# Nanobody substitutions against a Neptunomonas HlyU family regulator

The target was a HlyU family transcriptional regulator from Neptunomonas.

Target sequence: MSIINILTSLFSTKESREKNYQTEQYKGYVITAQPLSENGQYRINGTVTKDELSHNFIRADQFPSEALCQQETFRKAKLLIDQQGDSLFN

Starting nanobody, numbered sequentially rather than by an antibody scheme: QLQLVESGGGLVQAGGSLRLSCTASGSAYSMGWFRQGPGKEREFVAYILISDGIIYYADSVKGRFTISRDNAKNTLYLQMNSLKSEDTAVYYCAASRGADVGGAYVWGKGTRVTVSS

Backbone model:
Amino acid sequence: MSIINILTSLFSTKESREKNYQTEQYKGYVITAQPLSENGQYRINGTVTKDELSHNFIRADQFPSEALCQQETFRKAKLLIDQQGDSLFN
Amino acid sequence: QLQLVESGGGLVQAGGSLRLSCTASGSAYSMGWFRQGPGKEREFVAYILISDGIIYYADSVKGRFTISRDNAKNTLYLQMNSLKSEDTAVYYCAASRGADVGGAYVWGKGTRVTVSS
């Protein structure tokens, strides 16, 4: 029970519903979009993880929709992964 | 001073099609369509990052709606096919002048779309 329940929690299905965070897998990395709500808009904020390593990135871009911000956050993360791979964690 | 003028809204039967237009008075970094249905919060519908050519759609409209742009006319379009009653809303055009512009979105007045059963 314990390991499978821990993995289910790490998939963030329950946390995504409670905190509205969305995740996407890309080339063996997990991307978590965590838009920051500021002044009625959403700023790009996300985290790339692999094998307990993590890299947070924040951009100045702001959007009037959380869903739009999430999609652009995923795109930016995929560019970082394509450009840097595991070097993101240095 | 960026200004946006929408047109093309109206009454249409379910299953029908409608094309919205939004003409911008100047250059924009990104543009898109948003909508607000009766008793609902405003939601994004379709959005384009103009220099990158990146296009996003809300899940509820994928495969039915197509966003496009005529650079020569500074006009953004939304082709809406297979319309449903749930698509009834005021549709707003919005634009930003830069990627790093904090909160400086420009909005049109909106155009009403009503989808009858």

All structures here were predicted, and the binding outcomes were computed from their interfaces rather than measured.

1. Y47K, when placed in the starting nanobody, unfavorably shifted predicted binding. Y47, at the start of CDR2, had rested against L68 on a target helix, and the lysine mutant could not be docked reliably. A charged side chain was probably a poor partner for that leucine. The starting sequence remained the working design.

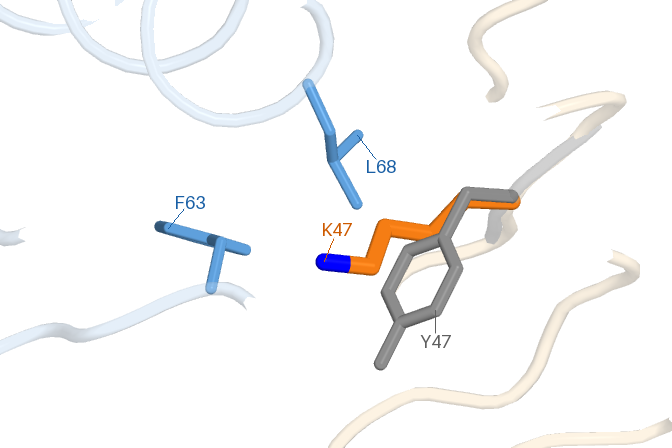
Y47K overlaid on the earlier pose near target F63 and L68, with the old side chain gray, the new one orange and target residues blue. Dashes in these pictures mark polar contacts in a single prediction; the description keeps to bonds found in a majority of the models.

2. It seemed from the prediction that the Y105S mutant bound less strongly than the working design. In CDR3, Y105 had covered target Q41, F63 and P64 and hydrogen-bonded to the backbone of Q62. Serine, likely too short for either job, left the binding mode uncertain.

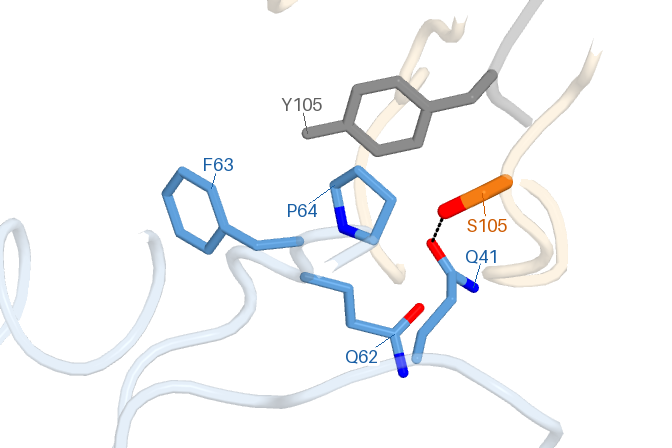
Y105S with target Q41, Q62, F63 and P64.

3. Under G102R, predicted affinity went up, and the substitution was kept. Both glycine and arginine at this CDR3 position only grazed target Q62, so the contacts did not explain the gain.

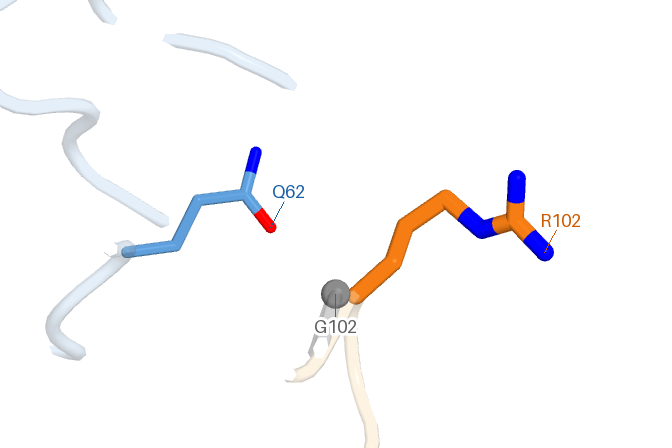
G102R beside target Q62.

4. L49D, introduced into the working design, shifted modelled binding sharply for the worse. L49 in CDR2 had made only light contact with target E72 and R75, and the mutant had no dependable pose. Aspartate may have been repelled by E72, or been costly to shield from water.

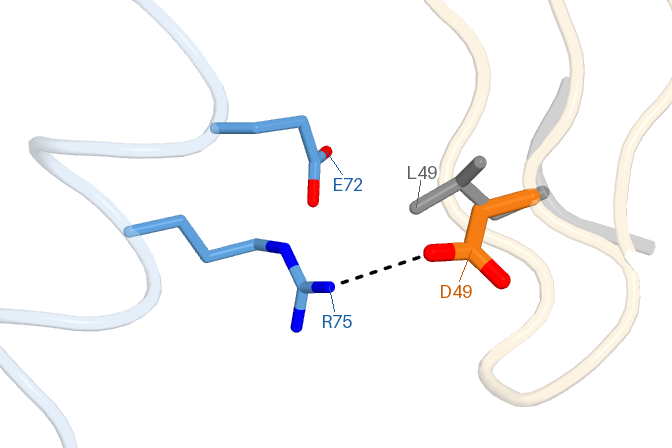
L49D near target E72 and R75.

5. The Y105F mutant appeared in the model to bind less strongly than the working design. Phenylalanine retained the ring that had lain against target Q41, F63 and P64, but lacked the hydroxyl. Losing the hydrogen bond to the target's Q62 backbone was a plausible cause, though the complex was too uncertain to show it.

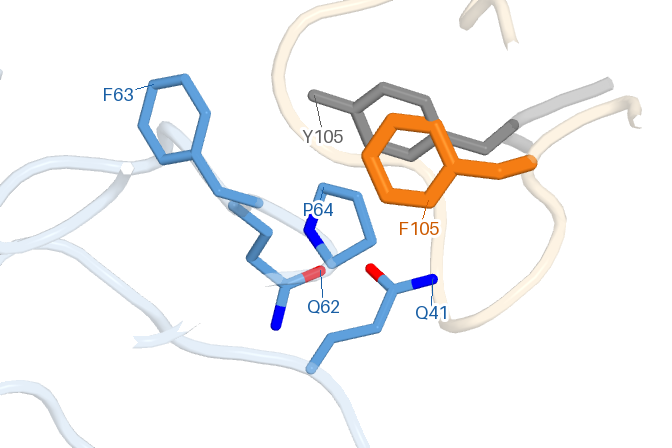
Y105F with target Q41, Q62, F63 and P64.

6. With V101G, computed affinity rose. Valine had only brushed target Q41 and Q62, whereas glycine hydrogen-bonded to Q41 through its backbone. Binder D100 also gained a backbone-to-backbone hydrogen bond with target Q62, and binder R102 settled against target A60. Removing a branched side chain probably let CDR3 fit closer. The working design now carried V101G/G102R.

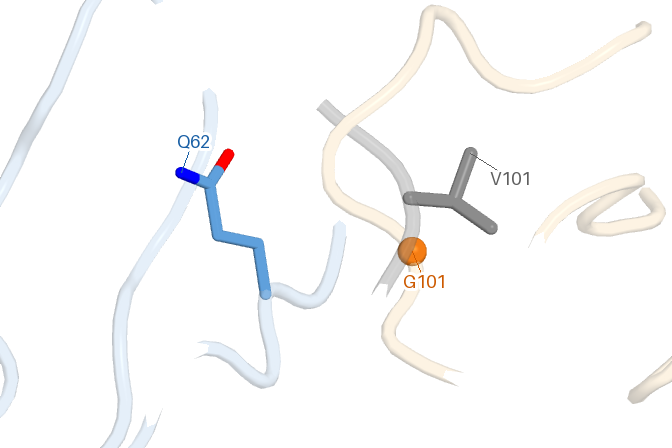
V101G beside target Q62.

7. Placing Y56L in the working design caused a large unfavorable shift in predicted binding. Y56 had spanned L68, Q71 and E72 on the target helix and hydrogen-bonded to E72 and R75. Leucine kept only the packing against L68 and E72. The salt bridge from binder D52 to target R75 also went, as did the contacts of binder G101 and R102 with target Q41 and A60. This partly charged surface seemed to need both tyrosine's reach and its polar tip.

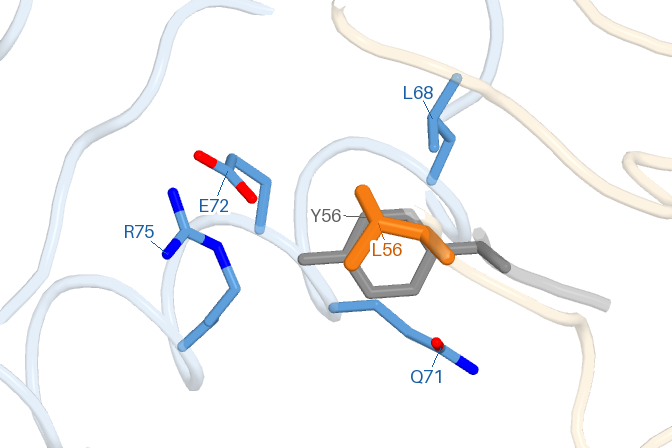
Y56L with target L68, Q71, E72 and R75.

8. Y105F, tried again in the updated working design, was predicted to bind far less strongly. The ring contacted target Q41, Q62, F63 and P64, but the hydrogen bond to the Q62 backbone was gone. Binder G101 also lost its bond to target Q41, and binder R102 its packing against target A60 and Q62. The hydroxyl thus appeared to help anchor the surrounding loop.

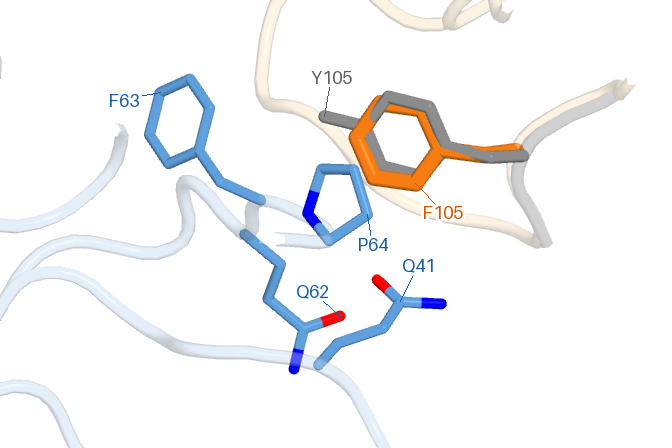
Y105F among target Q41, Q62, F63 and P64.

9. Under G103Y, modelled affinity went down. Tyrosine, like glycine, only skimmed target Q41. Binder D100 and G101 lost their backbone hydrogen bonds to target Q62 and Q41, and binder R102 came away from target A60. The added bulk probably distorted CDR3 while offering nothing in return.

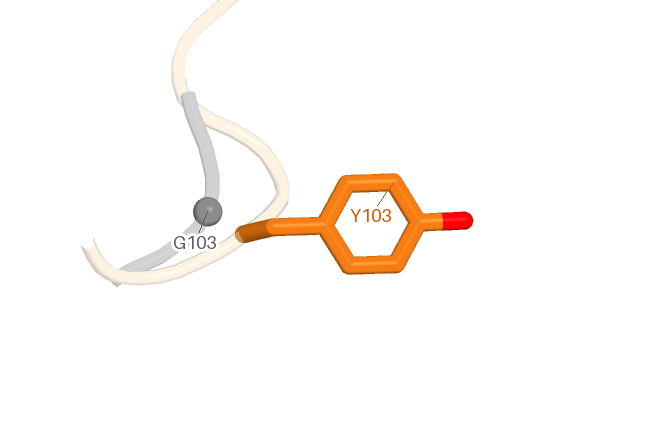
G103Y, with no target residue near enough to be drawn.

10. Y105Q, when placed in the working design, made predicted binding much less favorable, and no reliable complex emerged. Glutamine can form hydrogen bonds, but it had no ring to replace tyrosine's against target Q41, F63 and P64. Together with the serine and phenylalanine mutants, this suggested that ring and hydroxyl were both needed.

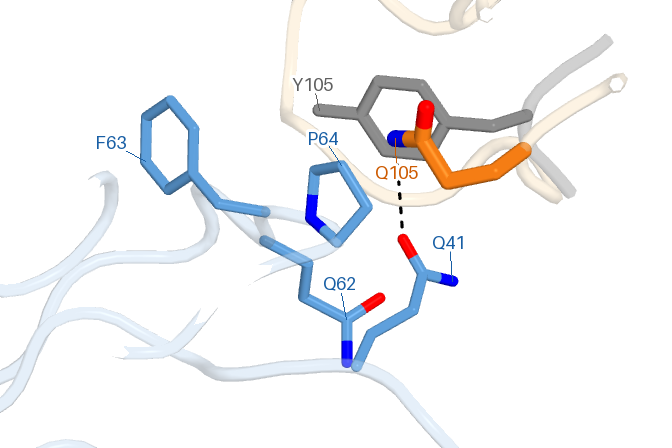
Y105Q with target Q41, Q62, F63 and P64.

11. The D100K mutant seemed, as modelled, to bind about as strongly as the working design, and was not kept. Packing moved from target A60 to D61, while the backbone bond to Q62 survived. Binder G103 replaced G101 in bonding to target Q41, and binder R102 stopped packing against target Q62. Reversing the charge brought no net benefit, even beside an acidic target residue.

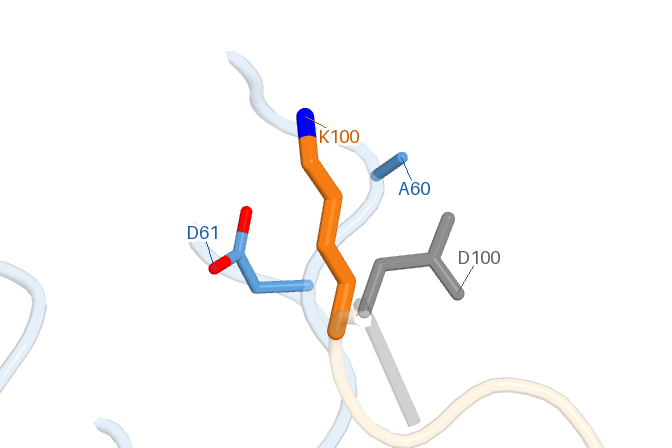
D100K near target A60 and D61.

12. Under R102V, predicted affinity held steady, and arginine stayed in the working design. Arginine had lain against target A60 and Q62, while valine reached only Q62. Neither the positive charge nor the A60 contact appeared essential.

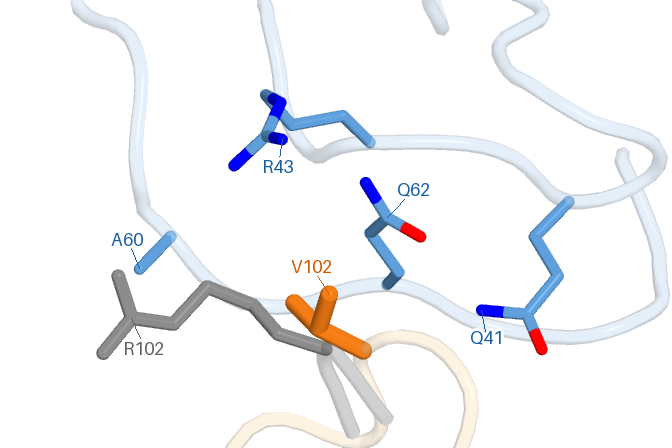
R102V with target Q41, R43, A60 and Q62.

13. D100Y left computed binding about where it was and was not carried forward. Like lysine, tyrosine leaned on target D61 instead of A60 and kept the backbone bond to Q62. Binder G101 lost its bond to target Q41, and binder R102 its contact with target A60. Such different side chains faring alike suggested that position 100 acted mainly through its backbone.

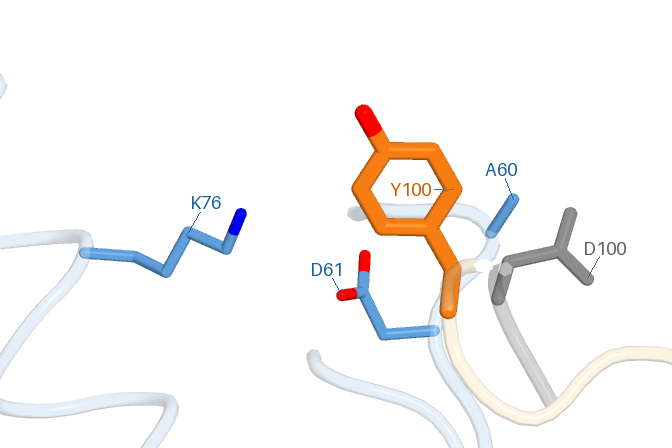
D100Y near target A60, D61 and K76.

14. It seemed from the prediction that the S96N mutant bound more strongly than the working design. Serine, near the base of CDR3, had made no consistent target contact, and asparagine only brushed target Q62. However, binder G101 and G103 gained backbone hydrogen bonds to Q62, and binder F44 gained packing against target S65. In exchange, binder D100 released target A60 and Q62, and G101 released target Q41. The benefit was probably indirect, through a repositioned loop. The working design became S96N/V101G/G102R.

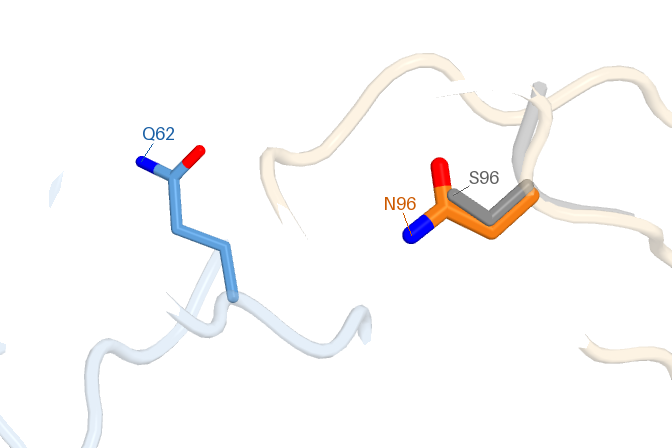
S96N beside target Q62.

15. Y47P, set into the working design, shifted predicted binding heavily for the worse. The ring that had met target L68 was removed, and the mutant could not be placed with confidence. Proline may also have disturbed the nanobody's β-strand, a cost beyond the lost packing.

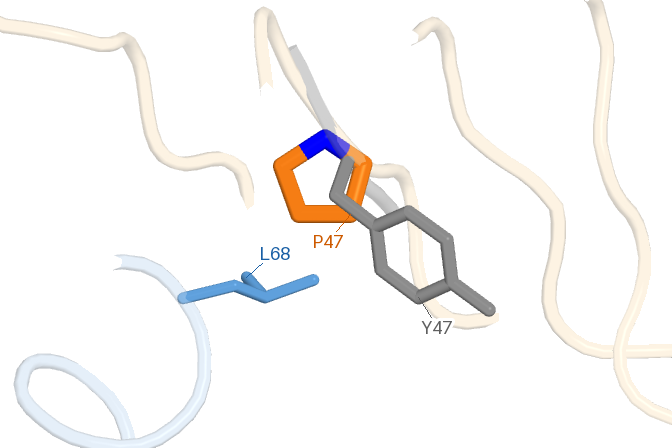
Y47P overlaid on the earlier pose, with target L68.

16. The R102G mutant appeared in the model to bind less strongly than the working design. Arginine had by now only grazed target A60 and Q62. Glycine grazed those and D61, and binder G103 gained a backbone bond to target Q41. The contacts did not account for the decline, though it agreed with mutant 3.

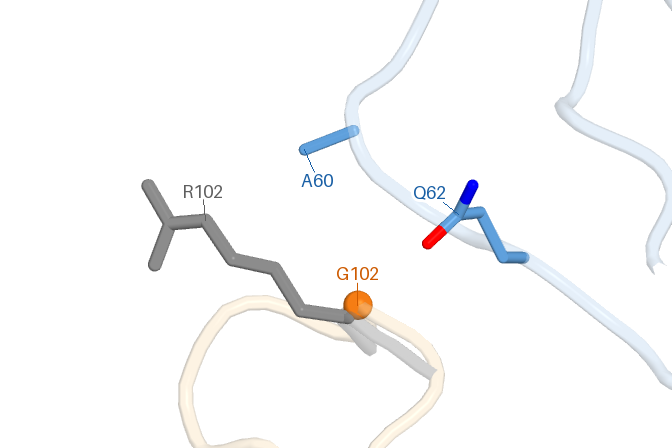
R102G near target A60 and Q62.

17. Under I54Q, computed affinity fell. Both side chains at this CDR2 position rested on target R75, and the only loss elsewhere was a presumably repulsive approach of binder D52 to target E72. The contacts gave no clear reason, but isoleucine may have better suited the arginine's nonpolar stem.

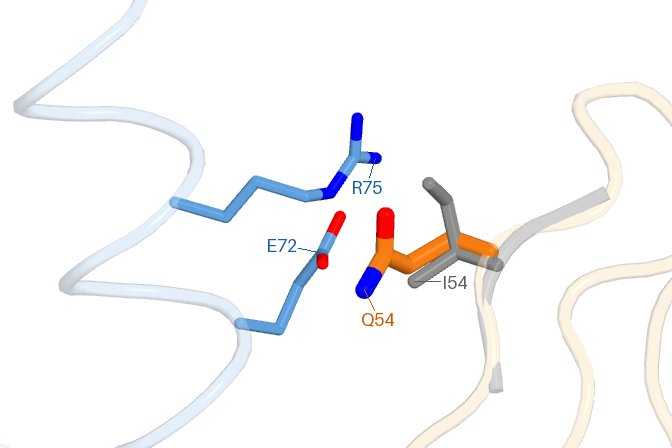
I54Q with target E72 and R75.

18. L49F, when placed in the working design, produced a large unfavorable shift in predicted binding. Leucine had lightly touched target F63, E72 and R75, whereas phenylalanine pressed against F63 and E72. Binder D52 moved away from target E72 but also lost its salt bridge to R75. The larger ring probably crowded the site, costing more than its packing returned.

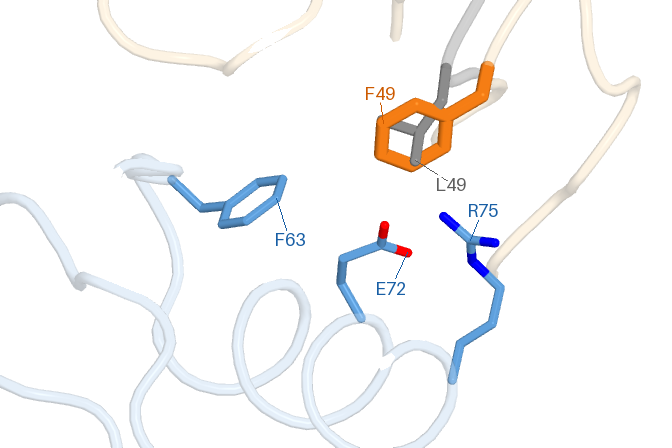
L49F with target F63, E72 and R75.

The best design overall was mutant 14, S96N/V101G/G102R. It had a confidently modelled interface and was predicted to bind far better than the start.

Final sequence: QLQLVESGGGLVQAGGSLRLSCTASGSAYSMGWFRQGPGKEREFVAYILISDGIIYYADSVKGRFTISRDNAKNTLYLQMNSLKSEDTAVYYCAANRGADGRGAYVWGKGTRVTVSS

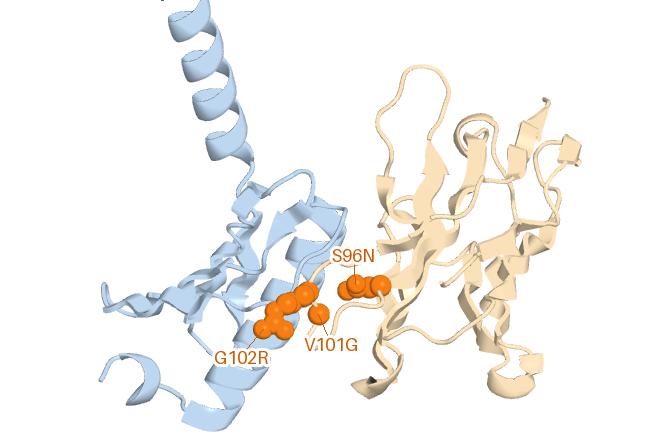
The final complex, with the target pale blue, the binder pale orange and side chains that differ from the start as orange spheres.

Along the target helix from A67 to R75, the predictions favored aromatic packing backed by polar bonds. Binder F44, Y47 and Y56 gathered around target L68, with Y56 hydrogen-bonding to target E72 and R75 and the backbone of binder Y57 to target Q71. Target R75 also took a salt bridge from binder D52 and nonpolar packing from binder I54. Leucine suited binder position 49 far better than an acidic or a bulkier residue.

At the target loop from A60 to S65, the predictions favored tyrosine at binder position 105, with both ring and hydroxyl, while binder F34 and W107, never varied, covered target P64. They also favored asparagine at binder position 96 and glycines at 101 and 103, whose backbones bonded to target Q62. Binder position 100 tolerated varied side chains when tested, and at 102 arginine did better than glycine and about as well as valine. The changes to avoid in the binder were replacing Y47, Y56 or Y105, putting polar glutamine at 54, and adding bulk at 49 or 103.